# Fitting a nanobody to a GCN5 family acetyltransferase

The surface covered by this nanobody ran from a strand near the target's N-terminus to a neighboring loop on one side and a helix on the other. It offered exposed backbone, hydrophobic side chains and some acidic ones. The target was a GCN5 family acetyltransferase from Vibrionaceae.

Target sequence: MEISIINLNESHARSISKLISPLVEKYIFPTIDISMRHILLDSMSTENIEKYLASDYQYIGAFNEKSEIVGVAAIRGGTHLYHLFVRDDYQGNGLSRQLWQQIKYEVIDEKHPGRFTVNSSVNAESVYLKLGFQRMDGIRNRNGMVDIPMVLEPA

Starting nanobody: QVQLQESGGGLVQPGGSLRLSCAASGLTKSLSARGWFRQAPGKEREFVAMISVRNGRTDYADSVKGRFTISRDNGKNTVYLQMDSLKPEDTAVYYCAATNIVYGSRGKQEYYDSWGQGTQVTVSS

This is the structural model for those sequences.
């Protein structure tokens, strides 16, 4: 109800990592090889998120009335949906769709091709299907790192 | 931390023009919108214009539509307010403002967390 959505910067990197890491452990780890878990989790460290925020990634975050981050969306290069995570107690109320719609609105200008991509975890595919993404080539397995590349074409 | 610096204010006759500038420095990458507000003597601060940093969409207060134009130069982290056909009722201190807020009304001053010191615009004969 009282959710604010803002553009994030490097000062939010720790809050982003603290939100995302337990969600990755809970929802994504079961769908990838045990040997790949540390690689995936390391990519979501405070240090790496600081690097993403300093580069061509754009993050937005949803905050509750207690100023806690409860959801995050990130786009790389204006076209690749990199992160979309919502804290467990805020799931099921359309927040991920709202975050996606807002970050999409922010990156679309006159020059934007209208095409987006995402590499979905196995467990998240239904979320992206409902957002209009479609599988590109099915399930991809790269040495135990399992995901589903998906694309959203312009209307 | 974003720092904002206005310039370009002054005294002008009715019907004249001024161009205000607002340079931003510091953590500007996460800014979502830049705006102009004004405060006349004895009145509350009011919205004038805003521009979305990423997509360039603009909005204006009804009282300035057709006379004022907000624009940006992202390479210089600077926004401009071109004020044409100035009237005595445009006399005010003009403040530039910036926000990271992506969702909500960006015409409301409480959504802006970074403010300049203000520049005086006086329109009199």
């Amino acid at each position: 109800m009282e959710i604010s959505i803002i553009n994030l910067n490097e000062s939010h990197a720790r809050s982003i990592s603290k939100l995302i890491s337990p969600l990755v452990e809970k929802y994504i780890f079961p769908t990838i090889d045990i040997s790949m878990r540390h690689i995936l989790l390391d990519s979501m460290s405070t240090e790496n998120i600081e690097k993403y925020l300093a580069s061509d990634y754009q993050y937005i975050g949803a905050f509750n009335e207690k100023s806690e981050i409860v959801g995050v969306a990130a786009i790389r290069g204006g076209t690749h949906l990199y992160h979309l995570f919502v804290r467990d107690d805020y799931q099921g109320n359309g927040l991920s769709r709202q975050l996606w719609q807002q970050i999409k609105y922010e990156v679309i200008d006159e020059k934007h091709p209208g095409r987006f991509t995402v590499n979905s975890s196995v467990n998240a595919e239904s979320v992206y299907l409902k957002l209009g993404f479609q599988r590109m080539d099915g399930i991809r397995n790269r040495n135990g790192m399992v995901d589903i590349p998906m694309v959203l074409e312009p209307a | 931390q974003v720092q904002l610096q206005e310039s370009g204010g002054g005294l002008v006759q009715p019907g004249g023009s001024l161009r205000l500038s607002c340079a931003a420095s510091g953590l500007t990458k996460s800014l979502s919108a830049r705006g102009w507000f004004r405060q006349a003597p004895g009145k509350e601060r009011e919205f004038v214009a805003m521009i979305s940093v990423r997509n360039g969409r603009t909005d204006y207060a009804d009282s300035v539509k057709g006379r004022f134009t907000i624009s940006r130069d992202n390479g210089k982290n600077t926004v401009y307010l071109q004020m044409d056909s100035l009237k005595p009722e445009d006399t005010a201190v003009y403040y530039c403002a910036a926000t990271n807020i992506v969702y909500g009304s960006r015409g409301k001053q409480e959504y802006y967390d970074s403010w300049g010191q203000g520049t005086q615009v006086t329109v009199s004969s």

All structures and binding outcomes here were computed, not measured. Each mutant was compared with the template, meaning the best design so far. Numbering is sequential along each chain, without an antibody scheme, and residues belong to the nanobody unless marked as the target's.

## CDR2 and the neighboring loops

The first mutant, Arg54Pro/Arg57Leu/Asn100Asp, gave a large predicted loss. In the template's CDR2, Arg54 had rested against target Glu106 and Val107, while Arg57 hydrogen-bonded to target Tyr105. Neither proline nor leucine offers a polar side chain, but the mutant could not be placed reliably, so the cause stayed uncertain.

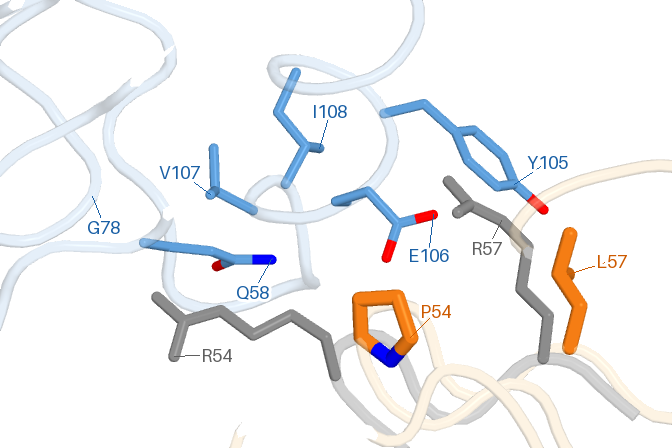
Arg54Pro and Arg57Leu near target Tyr105 and Glu106, with old side chains gray, new ones orange and target residues blue. The close-ups each come from a single predicted structure, whose polar contacts are dashed; a bond that most other predictions lack is treated as absent in the text.

Asn100Asp alone, in CDR3, was inferior by the score. Asn100 had paired backbone to backbone with target Asn7, and no dependable pose emerged for the mutant. Aspartate has the same backbone, so its charge may have been unwelcome beside the strand.

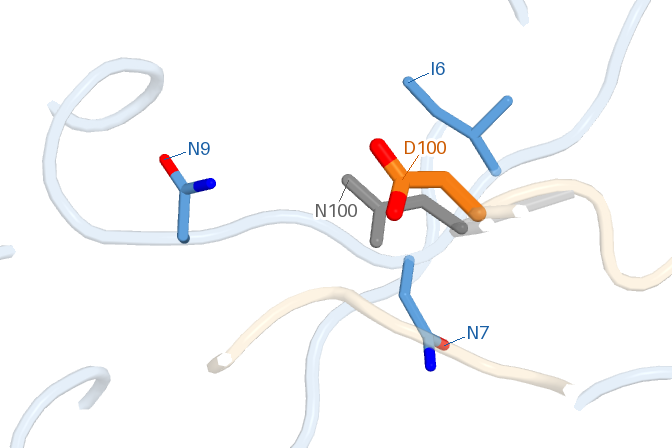
Asn100Asp beside target Ile6, Asn7 and Asn9.

Ser30Thr/Leu31Glu/Asn55Asp made essentially no difference and was not kept. In CDR1, Thr30 retained serine's packing but lacked its hydrogen bond to target Asn9. Asp55 still bonded to target Tyr105, and new bonds from Arg54 to the target backbone may have offset contacts that Arg57 gave up.

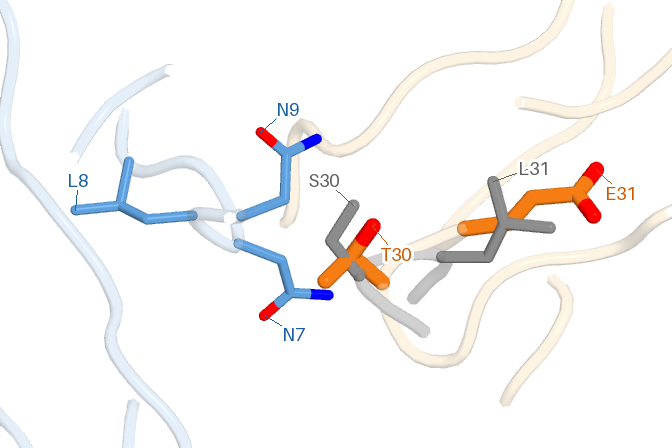
Ser30Thr and Leu31Glu near target Asn7, Leu8 and Asn9.

## CDR3 and the target helix

A predicted loss followed Leu31Met/Arg54Phe/Arg106Glu. Arg106 in CDR3 had formed a salt bridge with target Glu106, and Arg54 lay against the same residue. Removing both positive charges and adding a negative one could have caused repulsion, though the modelled complex was too uncertain to tell.

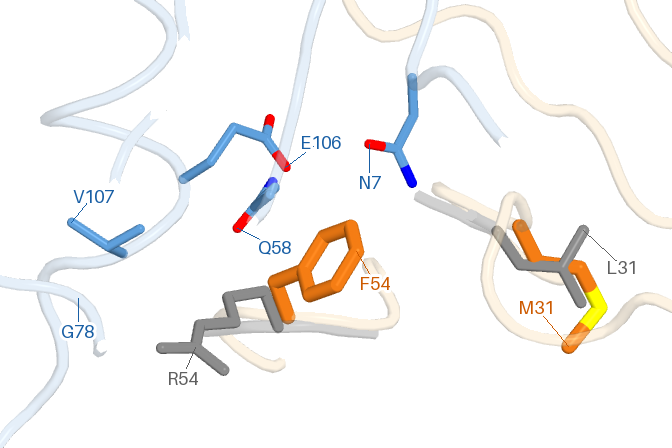
Arg54Phe and Leu31Met with target Asn7, Gln58 and Glu106.

Ser52Gly/Thr99Ser/Arg106Tyr was superior by the score and became the template. Tyr106 only grazed target Glu106, so the old salt bridge was dispensable in this combination. Neither Gly52 nor Ser99 held a lasting contact, but Ser32 gained hydrogen bonds to target Asn7 and Glu106, and Lys29 reached the backbone of target Tyr57. The loops may have settled differently, with no single mutation clearly responsible.

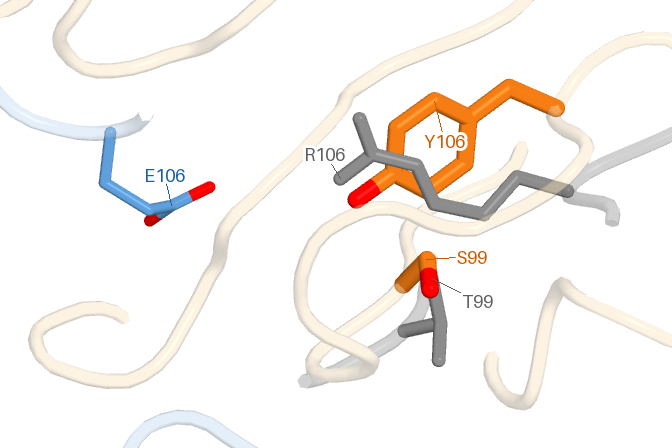
Arg106Tyr and Thr99Ser with target Glu106.

Ser32Gly/Ile101Tyr/Tyr103Lys brought a predicted gain and was carried forward. Tyr101 packed against target Ile6, which isoleucine had only brushed in the template, and Lys103 took over tyrosine's contact with target Tyr105. Gly32 gave up serine's hydrogen bonds, while Lys29 gained packing on target Asn9 and Leu53 and Asn100 added a bond to target Asn7. A closer fit along the strand may explain the combined effect.

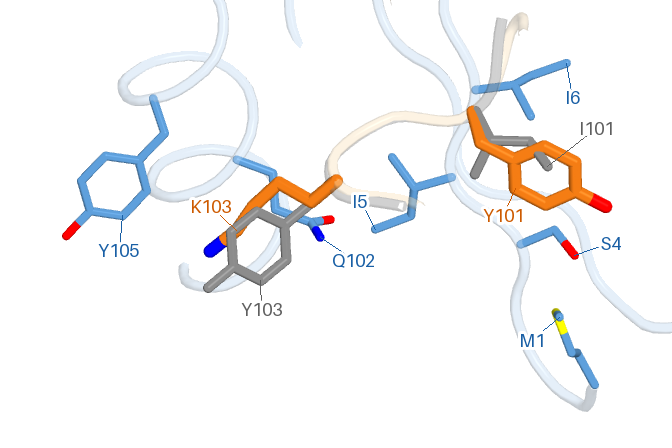
Tyr103Lys and Ile101Tyr near target Ile6, Gln102 and Tyr105.

## Along the N-terminal strand

Leu27Phe/Ser30Ala/Tyr101Asn was far inferior by the score. Leu27 and Ser30 had both touched target Asn9, the serine through a hydrogen bond as well. Alanine lacks the hydroxyl, and asparagine lacks a ring to cover target Ile6. Either could have mattered, but there was no trustworthy pose to inspect.

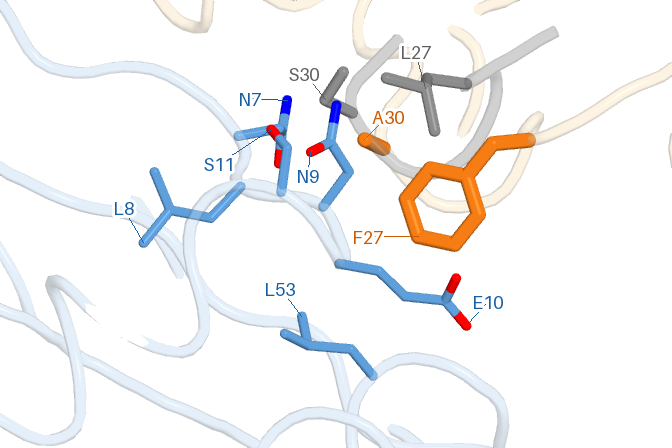
Ser30Ala and Leu27Phe beside target Asn7, Asn9 and Glu10.

With Arg34Met/Lys103Arg/Tyr111Asp, the prediction stayed about level and the template was retained. Positions 34 and 111 had no persistent target contact before or after. Arg103 lost lysine's packing against target Tyr105, suggesting that this contact contributed little.

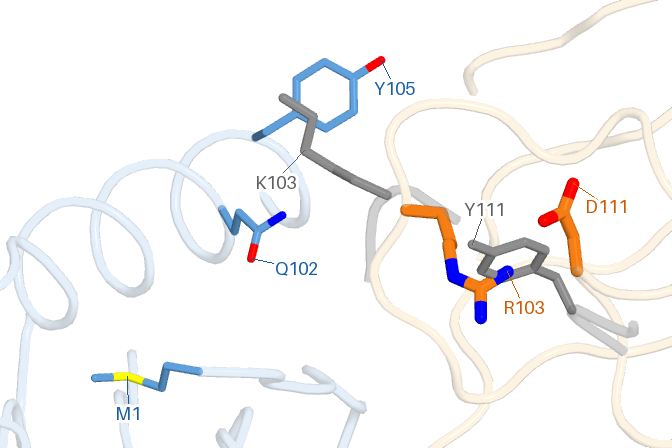
Lys103Arg and Tyr111Asp with target Gln102 and Tyr105.

Arg54Val/Asn55Lys/Val102Ala produced a large predicted loss. By now Arg54 hydrogen-bonded to target Asn7 and Gln58 and formed a salt bridge with target Glu106, whereas valine merely leaned on that glutamate. Ala102 kept the backbone pairing with target Ile5 but no longer reached target Ile6 or Ile60. An extra bond from Lys55 to the backbone of target Ile108 apparently could not compensate.

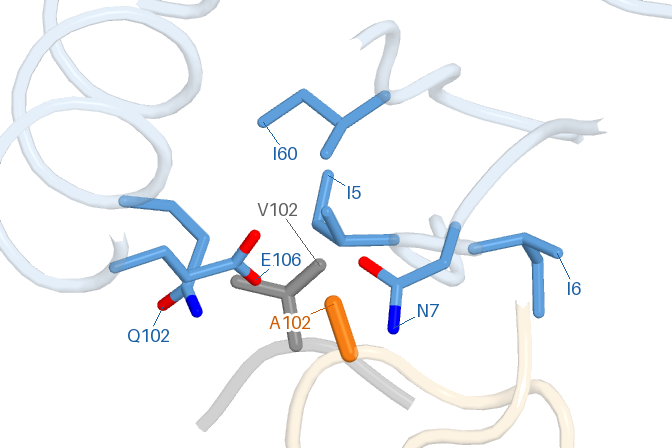
Val102Ala among target Ile5, Ile6, Ile60 and Gln102.

## CDR1 and the target loop

Lys29Ser/Gly32Ser/Lys103Arg scored as inferior to the template. Lys29 had hydrogen-bonded to the backbone of target Leu53, Ser55 and Tyr57, which serine seemed too short to reach. Ser32 regained a bond to target Asn7, but Arg54 lost its own bond there, along with its salt bridge.

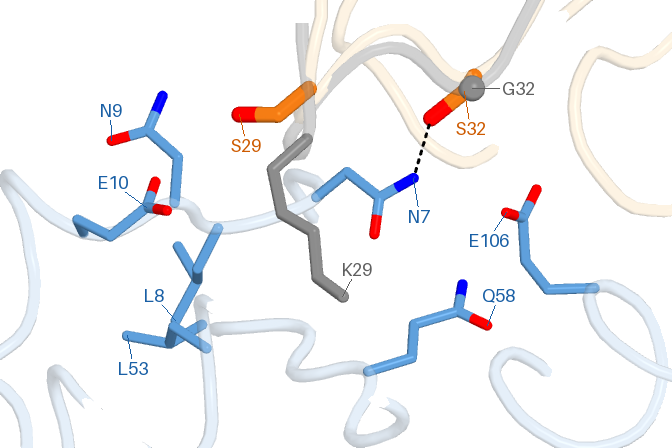
Lys29Ser and Gly32Ser near target Asn7, Asn9 and Leu53.

On its own, Lys29Arg caused a large predicted loss. Arginine kept only the bond to the backbone of target Ser55, and Arg54 again lost its links to target Asn7 and Glu106. Positive charge was therefore not enough. Lysine's compact amino group probably fitted among the backbone carbonyls better than a broad, flat guanidinium.

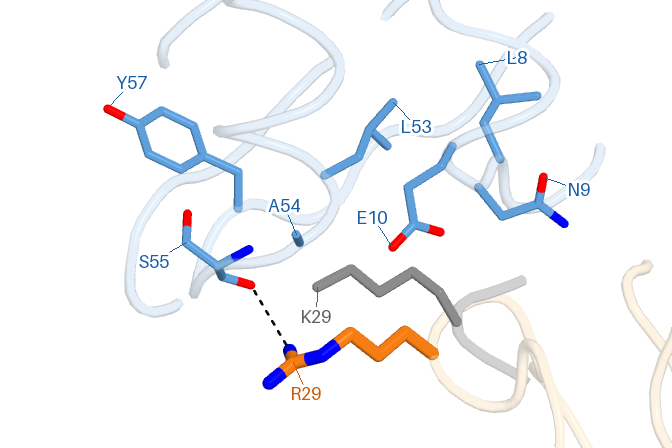
Lys29Arg beside target Leu53, Ser55 and Tyr57.

Leu31Phe yielded a predicted gain and became the new template. Leucine had lightly touched target Asn7, and phenylalanine made no stable target contact, so the contacts did not explain the improvement.

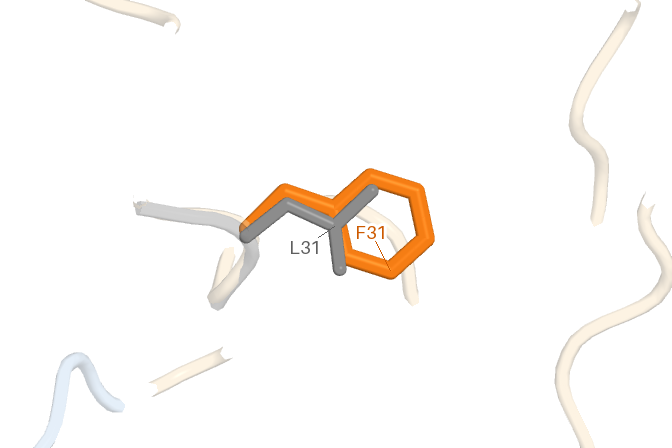
Leu31Phe, with no target residue near enough to be drawn.

## Across the strand, loop and helix

By the score, Ser30Tyr/Val102Ala/Tyr106Leu was far inferior. Ser30 had nestled against target Asn7, Leu8 and Asn9, and tyrosine, perhaps too bulky, held none of these contacts. Ala102 lost valine's packing on target Ile60 and Glu106, while Leu106 gave up only a marginal contact. Phe31 now met target Asn7 and Gln58, but Arg54 lost contacts with both.

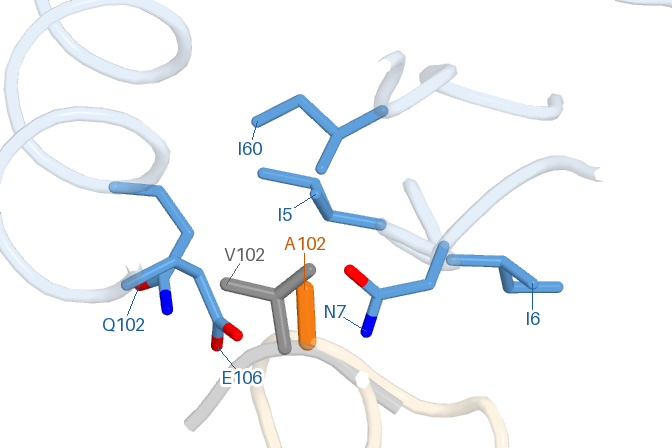
Val102Ala with target Ile5, Ile60 and Glu106.

Lys29Arg/Lys103Arg/Gln109Glu led to a large predicted loss. Arg29 bonded to the backbone of target Leu53 and Ser55 but missed target Tyr57 and Asn9. Arg103 lost contact with the target helix, and position 109 had no firm contact either way. The earlier mutants pointed to Arg29 as the likeliest cause.

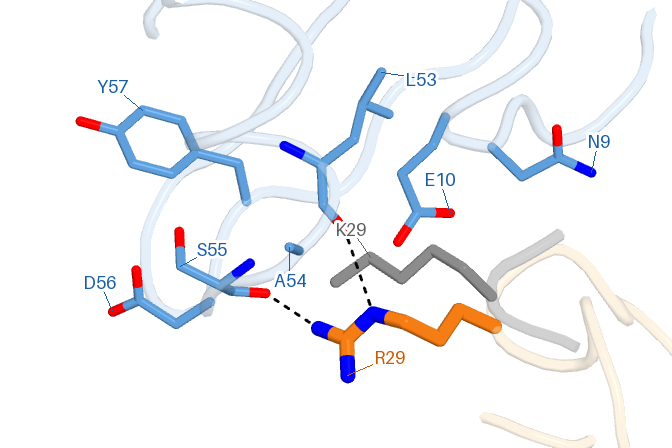
Lys29Arg near target Leu53, Ala54, Ser55 and Tyr57.

For Lys29Arg/Ser30Glu/Arg57Gly, the predicted loss was also large. Besides replacing Lys29, it put a longer, charged side chain where Ser30 had bonded to target Asn9 and removed the arginine lying against target Tyr105. The new contacts could not be modelled with confidence.

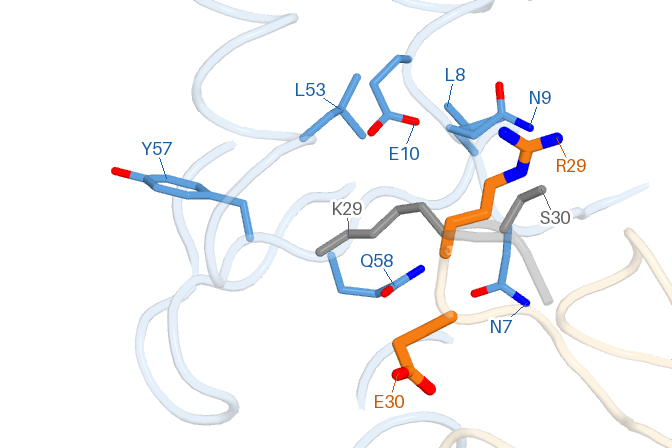
Lys29Arg and Ser30Glu, overlaid on the template's pose, near target Asn7, Asn9 and Leu53.

Leu27His/Ser30Tyr/Arg54Asn came out far inferior by the score. Positions 27, 29 and 30 all stopped packing against target Asn9. The shorter, neutral Asn54 only skimmed target Gln58 and Glu106, so two polar contact clusters were disrupted together.

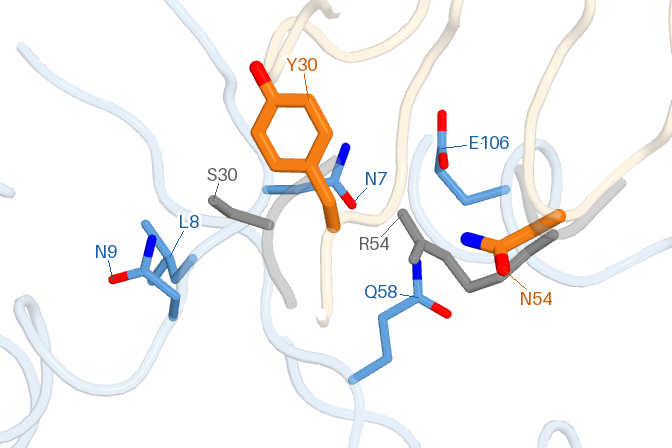
Ser30Tyr and Arg54Asn with target Asn9, Gln58 and Glu106.

Lys29Ala/Tyr101Ser/Tyr106Asn registered a large predicted loss. It removed the lysine that bonded to the target loop and the ring that covered target Ile6. Smaller residues presumably could not span those gaps, although no reliable pose was available to confirm this.

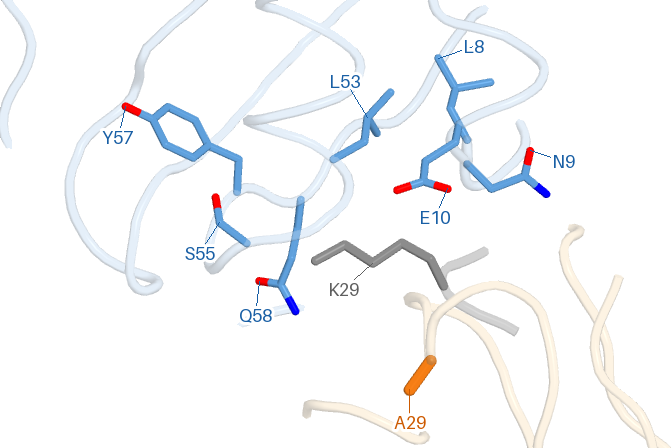
Lys29Ala beside target Leu53, Ser55 and Tyr57.

## The whole interface

The best design was the template established by Leu31Phe, carrying Leu31Phe/Ser32Gly/Ser52Gly/Thr99Ser/Ile101Tyr/Tyr103Lys/Arg106Tyr. It was far superior to the start by the score, and its interface was predicted with confidence.

Final nanobody: QVQLQESGGGLVQPGGSLRLSCAASGLTKSFGARGWFRQAPGKEREFVAMIGVRNGRTDYADSVKGRFTISRDNGKNTVYLQMDSLKPEDTAVYYCAASNYVKGSYGKQEYYDSWGQGTQVTVSS

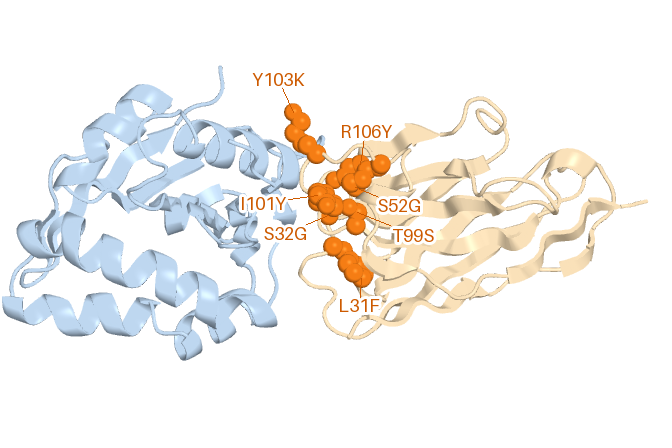
The final complex, with the target pale blue, the nanobody pale orange and side chains that differ from the start as orange spheres.

Along the strand, the predictions favored backbone pairing from Asn100 and Val102 to target Asn7 and Ile5, with valine reaching target Ile60 and Tyr101 covering target Ile6. Around that core they favored lysine at 29 for the target loop's backbone, a small hydroxyl-bearing residue at 30 beside target Asn9, and arginine at 54 to link target Asn7, Gln58 and Glu106. Phenylalanine at 31 helped without a clear contact.

They disfavored arginine or short residues at 29, aspartate at 100, bulk at 30, uncharged replacements at 54 and alanine at 102. Only Lys29Arg, Leu31Phe and Asn100Asp were tested alone, so the other preferences remained inferences from combined mutations.